The target was a flavodoxin-like domain-containing protein from Bacillota.

Target sequence: MGTIILYSSLTGNTKSVAEAMASVMPEGTPCVPVKEAPANLGDYDTVFVGFWVDRGTANKEAAKLIETLTNRHVVFFATLGMYADSDHARESIEKASALLPNKESLVDGFVCQGKIDPKVIEMMYKMFPPGSAHGQSPERDALHKAAETHPDEQDFANAKEFAKSVLAKLQG

Starting minibinder sequence: SIPEIAEEVRLMAIIADQDLSPLSELRFMREILEKYRKEAEKEPELKKKIEELMAMVDELAREQ

Structure prediction before any mutation:
Amino acid sequence: MGTIILYSSLTGNTKSVAEAMASVMPEGTPCVPVKEAPANLGDYDTVFVGFWVDRGTANKEAAKLIETLTNRHVVFFATLGMYADSDHARESIEKASALLPNKESLVDGFVCQGKIDPKVIEMMYKMFPPGSAHGQSPERDALHKAAETHPDEQDFANAKEFAKSVLAKLQG
Amino acid sequence: SIPEIAEEVRLMAIIADQDLSPLSELRFMREILEKYRKEAEKEPELKKKIEELMAMVDELAREQ
Repeated sequence: MGTIILYSSLTGNTKSVAEAMASVMPEGTPCVPVKEAPANLGDYDTVFVGFWVDRGTANKEAAKLIETLTNRHVVFFATLGMYADSDHARESIEKASALLPNKESLVDGFVCQGKIDPKVIEMMYKMFPPGSAHGQSPERDALHKAAETHPDEQDFANAKEFAKSVLAKLQG
Repeated sequence: SIPEIAEEVRLMAIIADQDLSPLSELRFMREILEKYRKEAEKEPELKKKIEELMAMVDELAREQ
């Protein structure tokens, strides 16, 4: 059986990336929330799993699914509030891969920044002193401003190219 | 108020889920959550969420 896309999304960031990837998949490729995963999930050759980064790994709902995936090929895509080229982004994919029954089934992973709920940012700035890790600082202001518009059209274009590249790799 | 506590607990869970909080921030969250647990004594679902978050915060602090 072909490819299926599953996603776990809190605020819509990860869902939007999943939909971009689905748009370049063969017609009829399922793209559904993790909680709606089909009973025949194990019959798929390739499973794309989308999650948001939670405590440096896949969010809990997605992690539970990942721990059960014995499919031949697994592909991750993730969103986080931190810069996509950060060590945190890379380490988060690595931690999520450790949840797989067979880490060698992981083909590749895609990461992009996703907007953070402004109420979360406001709470961070209220709770923590300016200049602290999550308190207000020029670095934190810049991070939140950068994330504010993500996922954006360039992220979607990058996600589409990633999905095409993975499919080409698996066919070749 | 209970609705405000529930919203702040929800937001704190998201912040703790970001994984990069230093020990001082985790201790401060713990203090706030302890106060909210007392205020939510008669709200069993909210109290349960508060206690779950306190356990997560304690675990993150041990990882420091």

All structures and changes in binding described here were predicted by computer, and none was measured in the laboratory.

The first variant combined the binder mutations E8P, Q18R and F28R. In helix 1, E8 had rested on target M123, and Q18 had grazed target H88, M124 and H134. In helix 2, F28 had lain against target M127 and F128. Set against the starting design, the variant showed inferior predicted binding and was dropped. It could not be placed reliably on the target. Proline may have disturbed helix 1, or the arginines may have suited their largely nonpolar surroundings poorly.

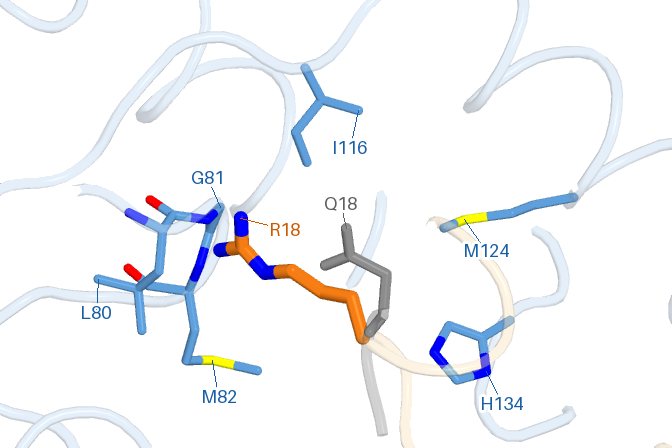
Q18R overlaid on the earlier pose, with the old side chain gray, the new one orange and target residues, including I116, M124 and H134, blue. The close-ups each come from a single predicted structure, whose polar contacts are dashed; some don't hold up in repeat predictions, and the text doesn't count them.

Q18M and L60Y replaced the loosely engaged glutamine and a helix 3 leucine that had no consistent target contact. The variant behaved as an improved binder in the prediction and became the working design. M18 reached target I116 and Y60 lay against target R55, while binder F28 shifted from target M127 to P129. Either new side chain could have helped by adding packing.

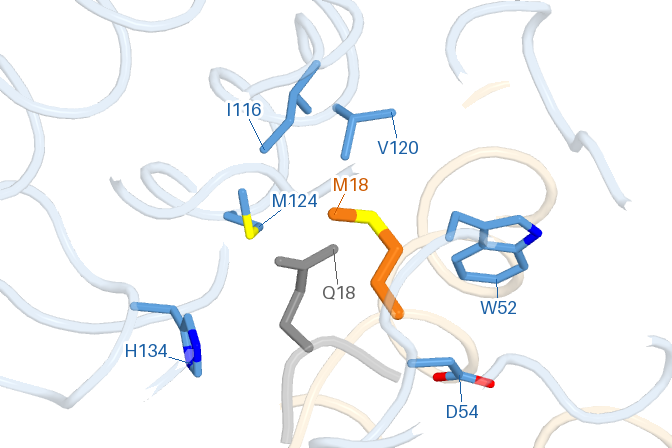
Q18M among target I116, V120, M124 and H134.

D17N and Y60W changed a helix 1 aspartate near the like-charged target D54 and the tyrosine on target R55. The pair was predicted to be affinity-neutral and was not kept. W60 still met R55, while N17 only brushed target W52, D54 and R55. Removing the charge brought no evident gain in this combination.

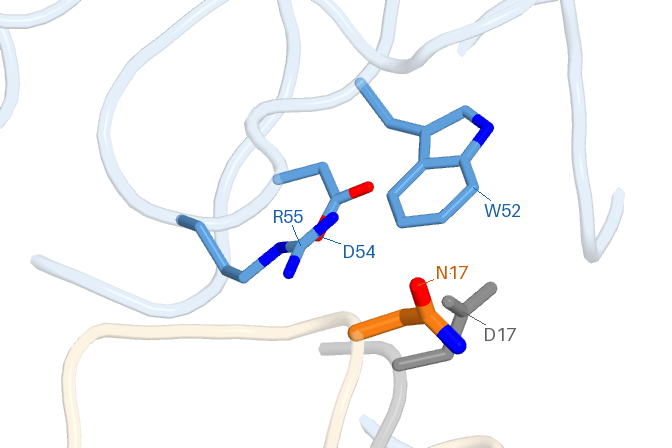
D17N beside target W52, D54 and R55.

E25L replaced a helix 2 glutamate that touched target F128, A133 and H134 and formed hydrogen bonds with S132, H134 and the backbone of A133 and H134. The computed verdict was strongly detrimental. No dependable bound arrangement emerged, probably because a leucine side chain could not accept hydrogen bonds from this target loop.

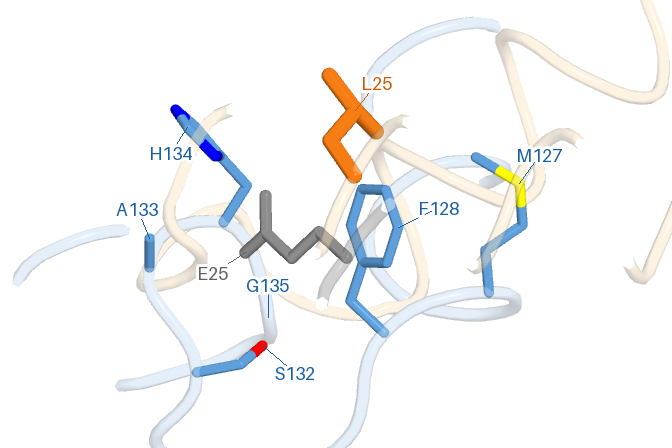
E25L overlaid on the earlier pose, near target F128, S132, A133 and H134.

D17S, M18Q and Y60L altered the residues beside target D54, I116 and R55, respectively. Compared with the working design, the variant had inferior predicted binding. S17 met target W52, Q18 met target M124 and L60 stayed on R55, but binder I15 lost target V120 and M127. Poorer nonpolar packing along helix 1 was a plausible cause, though no single mutation could be blamed.

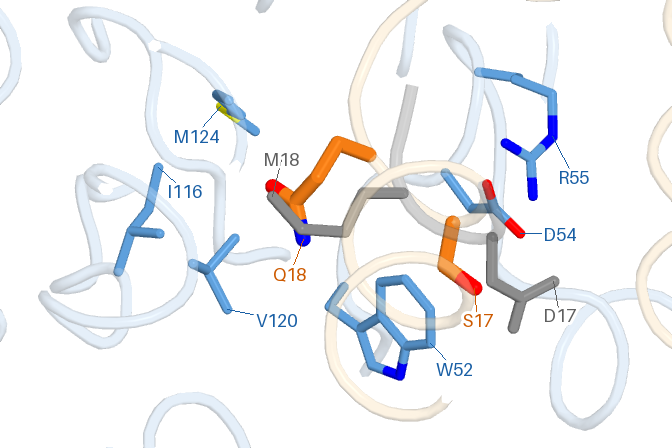
M18Q and D17S with target W52, D54, I116 and M124.

E25V put a short, branched side chain in place of the glutamate bonded to target S132, A133 and H134. The variant was modelled as a severely compromised binder, with no trustworthy placement. Like leucine, valine lacked the polar atoms that this site seemed to require.

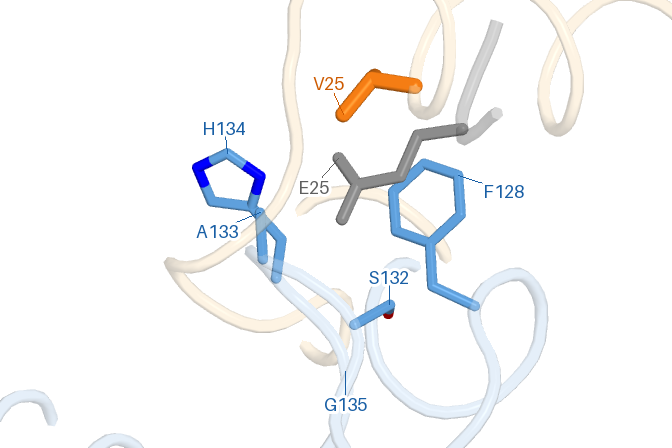
E25V overlaid on the earlier pose, beside target S132, A133 and H134.

L20E introduced a charge into the binder loop after helix 1, where leucine had leaned on target R55. The change was predicted to be affinity-neutral, and L20 was retained. E20 preserved the R55 contact and formed a salt bridge with target K95. Surface ion pairs often yield little because water competes for both charges, which may have applied here.

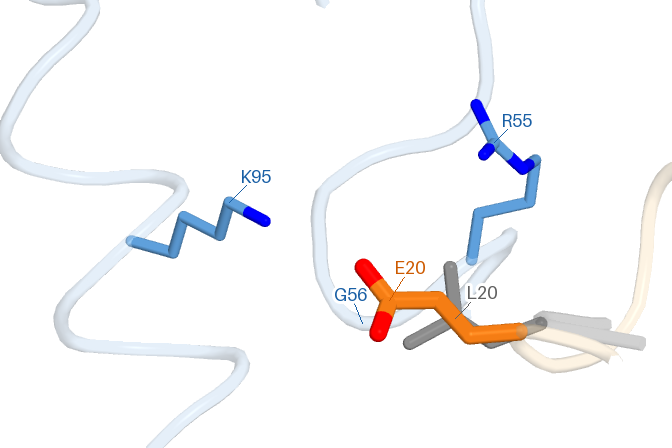
L20E with target R55, G56 and K95.

E8R reversed the charge of a residue that, in the working design, touched target M123 and formed a salt bridge with target K126. The mutation was judged detrimental to predicted binding. R8 still reached M123, but the bridge was gone, suggesting that the negative charge had been useful beside the lysine.

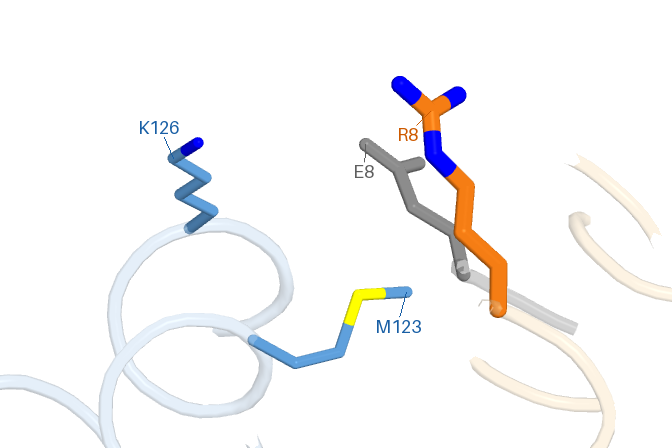
E8R beside target M123 and K126.

E8Y, E25F and Y60W changed the glutamate paired with target K126, the glutamate bonded to the target loop around H134, and the tyrosine on target R55. Against the working design, predicted binding was far inferior, and the variant's position on the target was uncertain. The earlier single mutations made loss of E25 the leading suspect, although E8Y could have added to the cost.

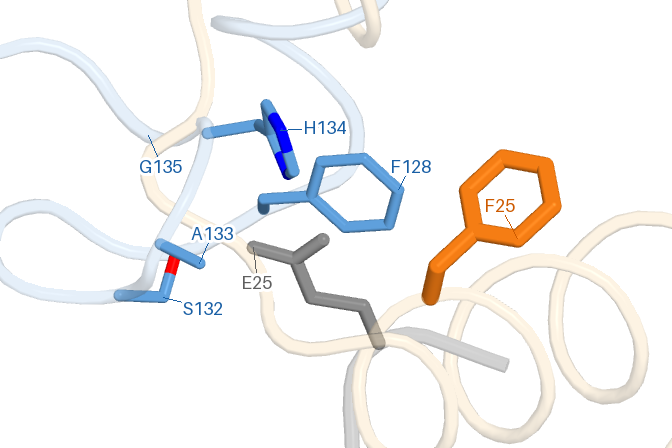
E25F overlaid on the earlier pose, near target F128, A133 and H134.

E25W placed a large aromatic side chain where glutamate had touched target F128 and bonded to the neighboring loop residues. The variant behaved as a greatly compromised binder in the prediction and had no well-defined docking position. Extra nonpolar surface apparently could not replace the carboxylate's hydrogen bonds.

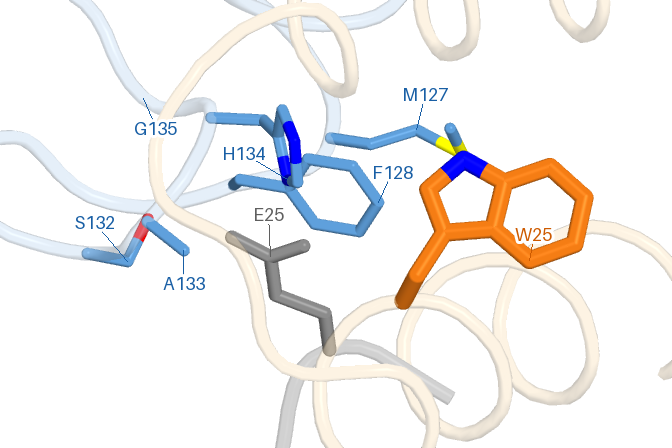
E25W overlaid on the earlier pose, among target M127, F128, S132 and H134.

S21F enlarged a binder loop residue that had only skimmed target H134. The change was predicted to enhance affinity and joined the working design. F21 lay against target F128 and H134, probably supplying ring packing that serine could not. Elsewhere, binder E63 gained a salt bridge with target R55, and binder E8 and E25 gained packing against target K126 and S132, respectively. Binder I14 lost target V120, and binder I15 lost target F128.

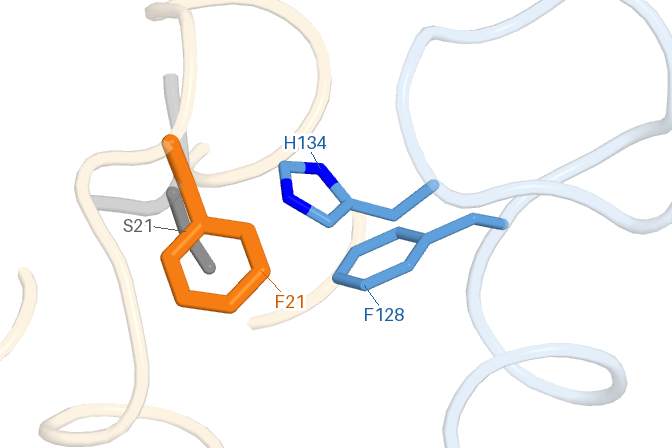
S21F with target F128 and H134.

D19L, E25R and I32P replaced a loop aspartate hydrogen-bonded to target H134, the glutamate bonded to the same target loop, and a helix 2 isoleucine on target M127. The computed verdict was heavily detrimental, and no reliable complex was obtained. Lost hydrogen bonds and a proline within a helix were both plausible causes that this variant could not separate.

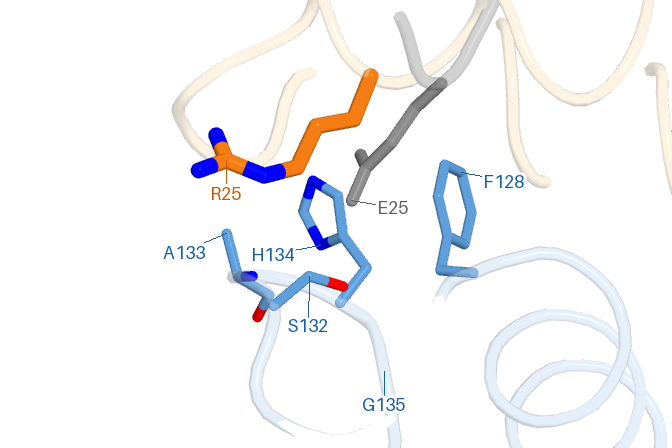
E25R near target F128, S132, A133 and H134.

M18T shortened the side chain that now spanned target I116 and V120. Set against the working design, the variant was inferior in predicted binding. T18 made only glancing contact with target V53, D54 and R55, suggesting that methionine's length had let it reach the nonpolar patch.

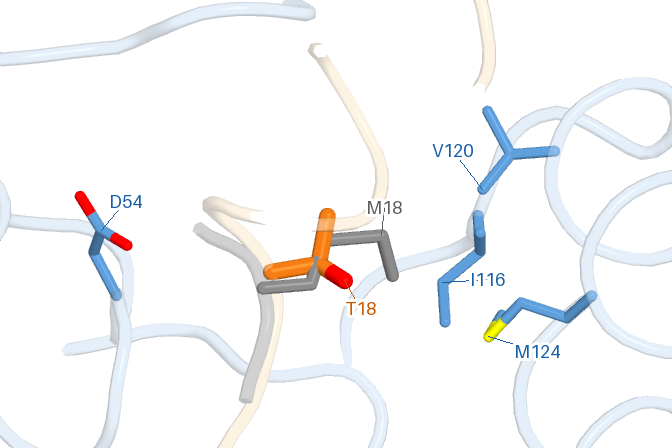
M18T with target D54, I116, V120 and M124.

E4R, F21Y and F28I came together. E4 in helix 1 had lacked a stable target contact, F21 had touched target F128 and H134, and F28 had touched target F128 and P129. The variant was modelled as a much improved binder and became the working design. R4 remained without a steady partner, Y21 kept both ring contacts, and I28 touched F128 alone. Binder I14 regained target V120, while binder E8 and E25 lost their added packing on target K126 and S132. These modest shifts did not explain so large a gain, and no one mutation could be credited.

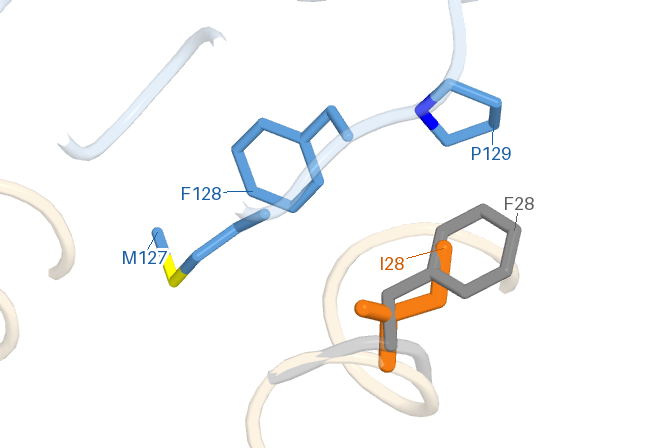
F28I beside target M127, F128 and P129.

M18I, D19F and L20P changed consecutive residues. M18 had touched target I116 and V120, D19 had hydrogen-bonded to target H134, and L20 had rested on target R55. The combination was predicted to reduce affinity sharply. I18 retained only I116, F19 spread over target G81, I116, M124, H134 and H144, and P20 met target H88. Binder D17 also lost a backbone hydrogen bond with target R55. The binder loop may have been reshaped at a cost that the new packing could not repay.

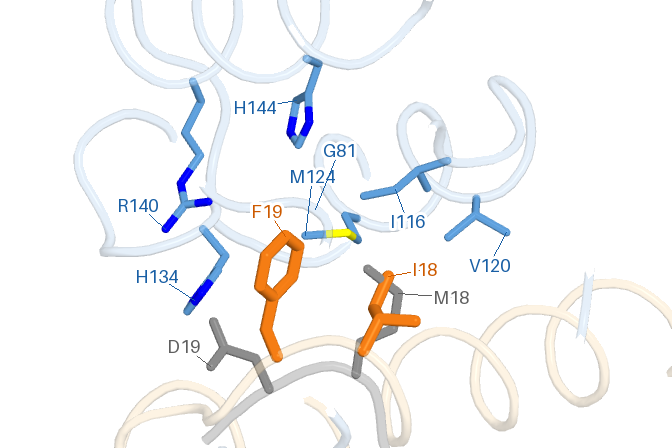
D19F and M18I among target I116, V120, M124, H134 and H144.

D19F, Y21L and Y60L replaced the aspartate bonded to target H134, the tyrosine on target F128 and H134, and the tyrosine on target R55. The variant was judged strongly detrimental to predicted binding. F19 touched target M124 and H134, and both leucines kept their predecessors' partners, but binder M18 lost target V120 and binder M29 lost target F128. The missing hydrogen bond and looser packing could both have contributed.

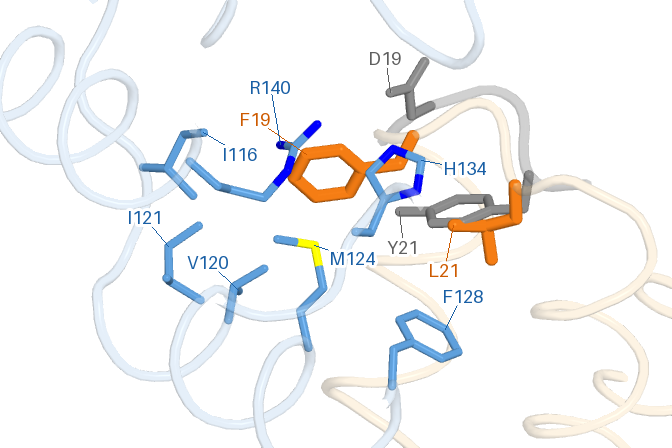
D19F and Y21L with target V120, M124, F128 and H134.

Y21L alone removed the ring that lay on target F128 and H134. Compared with the working design, its predicted binding was far inferior. L21 touched the same residues, and binder D19 gained packing on H134 and a salt bridge with target R140, but binder M29 again lost F128. A flat aromatic side chain evidently suited the site better than a branched one, and this mutation could have sufficed to explain the preceding result.

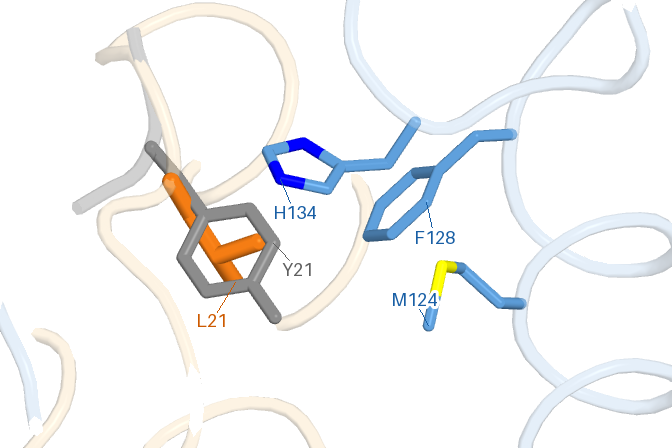
Y21L beside target M124, F128 and H134.

M12Q and E63L changed a helix 1 methionine resting on target M123 and M127 and the helix 3 glutamate paired with target R55. The variant behaved as a severely compromised binder in the prediction, with its placement unresolved. A polar amide facing the target methionines, the loss of the salt bridge, or both could have been responsible.

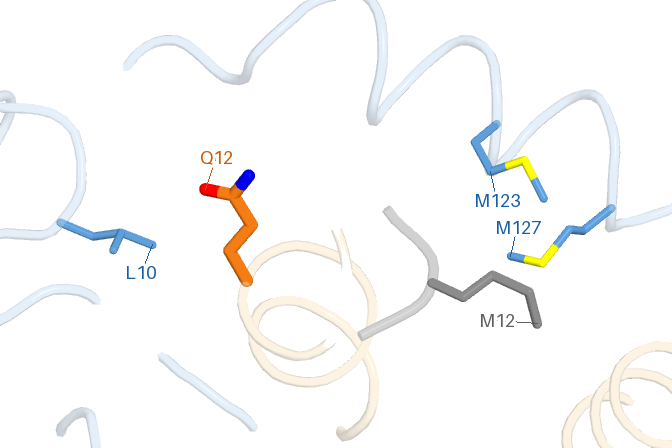
M12Q overlaid on the earlier pose, near target M123 and M127.

D17L and E63R altered two acidic residues. D17 had lain against target D54, despite their like charges, and shared a backbone hydrogen bond with target R55, while E63 had formed a salt bridge with R55. The pair was predicted to be strongly affinity-reducing. L17 met target W52, and R63 brought a positive charge close to R55. Repulsion and disturbance of the backbone bond were likely contributors, though neither was isolated.

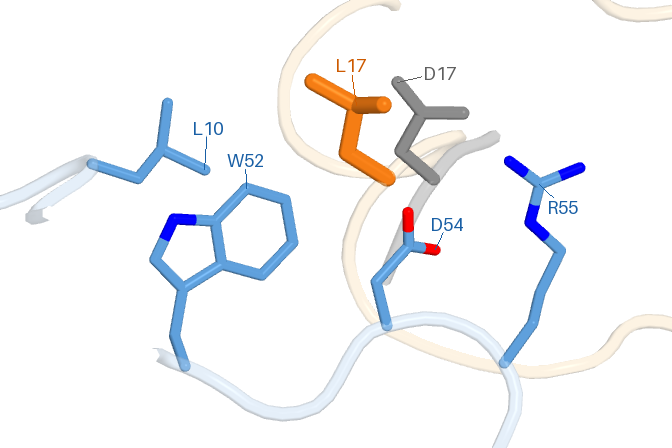
D17L with target W52, D54 and R55.

The best design overall carried E4R, Q18M, S21Y, F28I and L60Y, and its predicted binding ranked far above that of the starting design.

Final sequence: SIPRIAEEVRLMAIIADMDLYPLSELRIMREILEKYRKEAEKEPELKKKIEELMAMVDEYAREQ

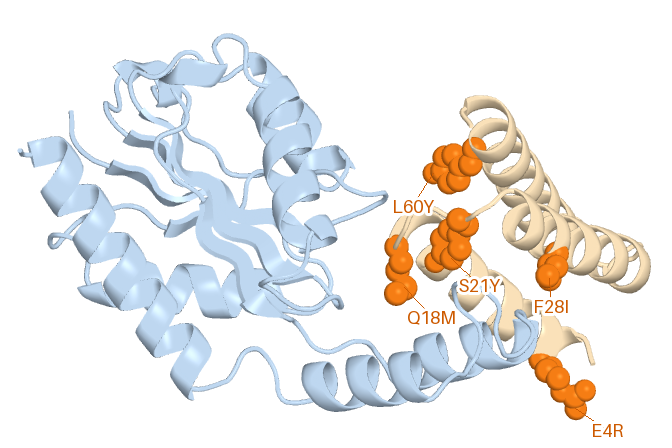
The final complex, with the target pale blue, the binder pale orange and the side chains that differed from the start as orange spheres.

Taken together, the predictions favored a binder that gripped the target loop from F128 to H134 with both hydrogen bonds and aromatic packing. Glutamate at binder position 25 was the clearest requirement, since every variant lacking it fared far worse. Position 21 favored an aromatic ring against target F128 and H134, with tyrosine in the best design. Binder D19 added a hydrogen bond to H134, although its contribution was never isolated.

The favored interface also covered the target's nonpolar surface from I116 to F128 with binder L11, M12, I14, I15, M18, I28, M29 and I32. Of these, only M18 was changed alone, and its long nonpolar side chain was preferred to threonine. Glutamates at binder positions 8 and 63 complemented target K126 and R55, and binder L20, Y60 and the backbone of D17 also engaged R55. The predictions argued against nonpolar replacements at position 25, leucine at 21, a short polar residue at 18 and a positive charge at 8. Less directly, the combined mutations counselled against prolines in the contacting helices or loop, phenylalanine at 19, a polar residue at 12 and a positive charge at 63.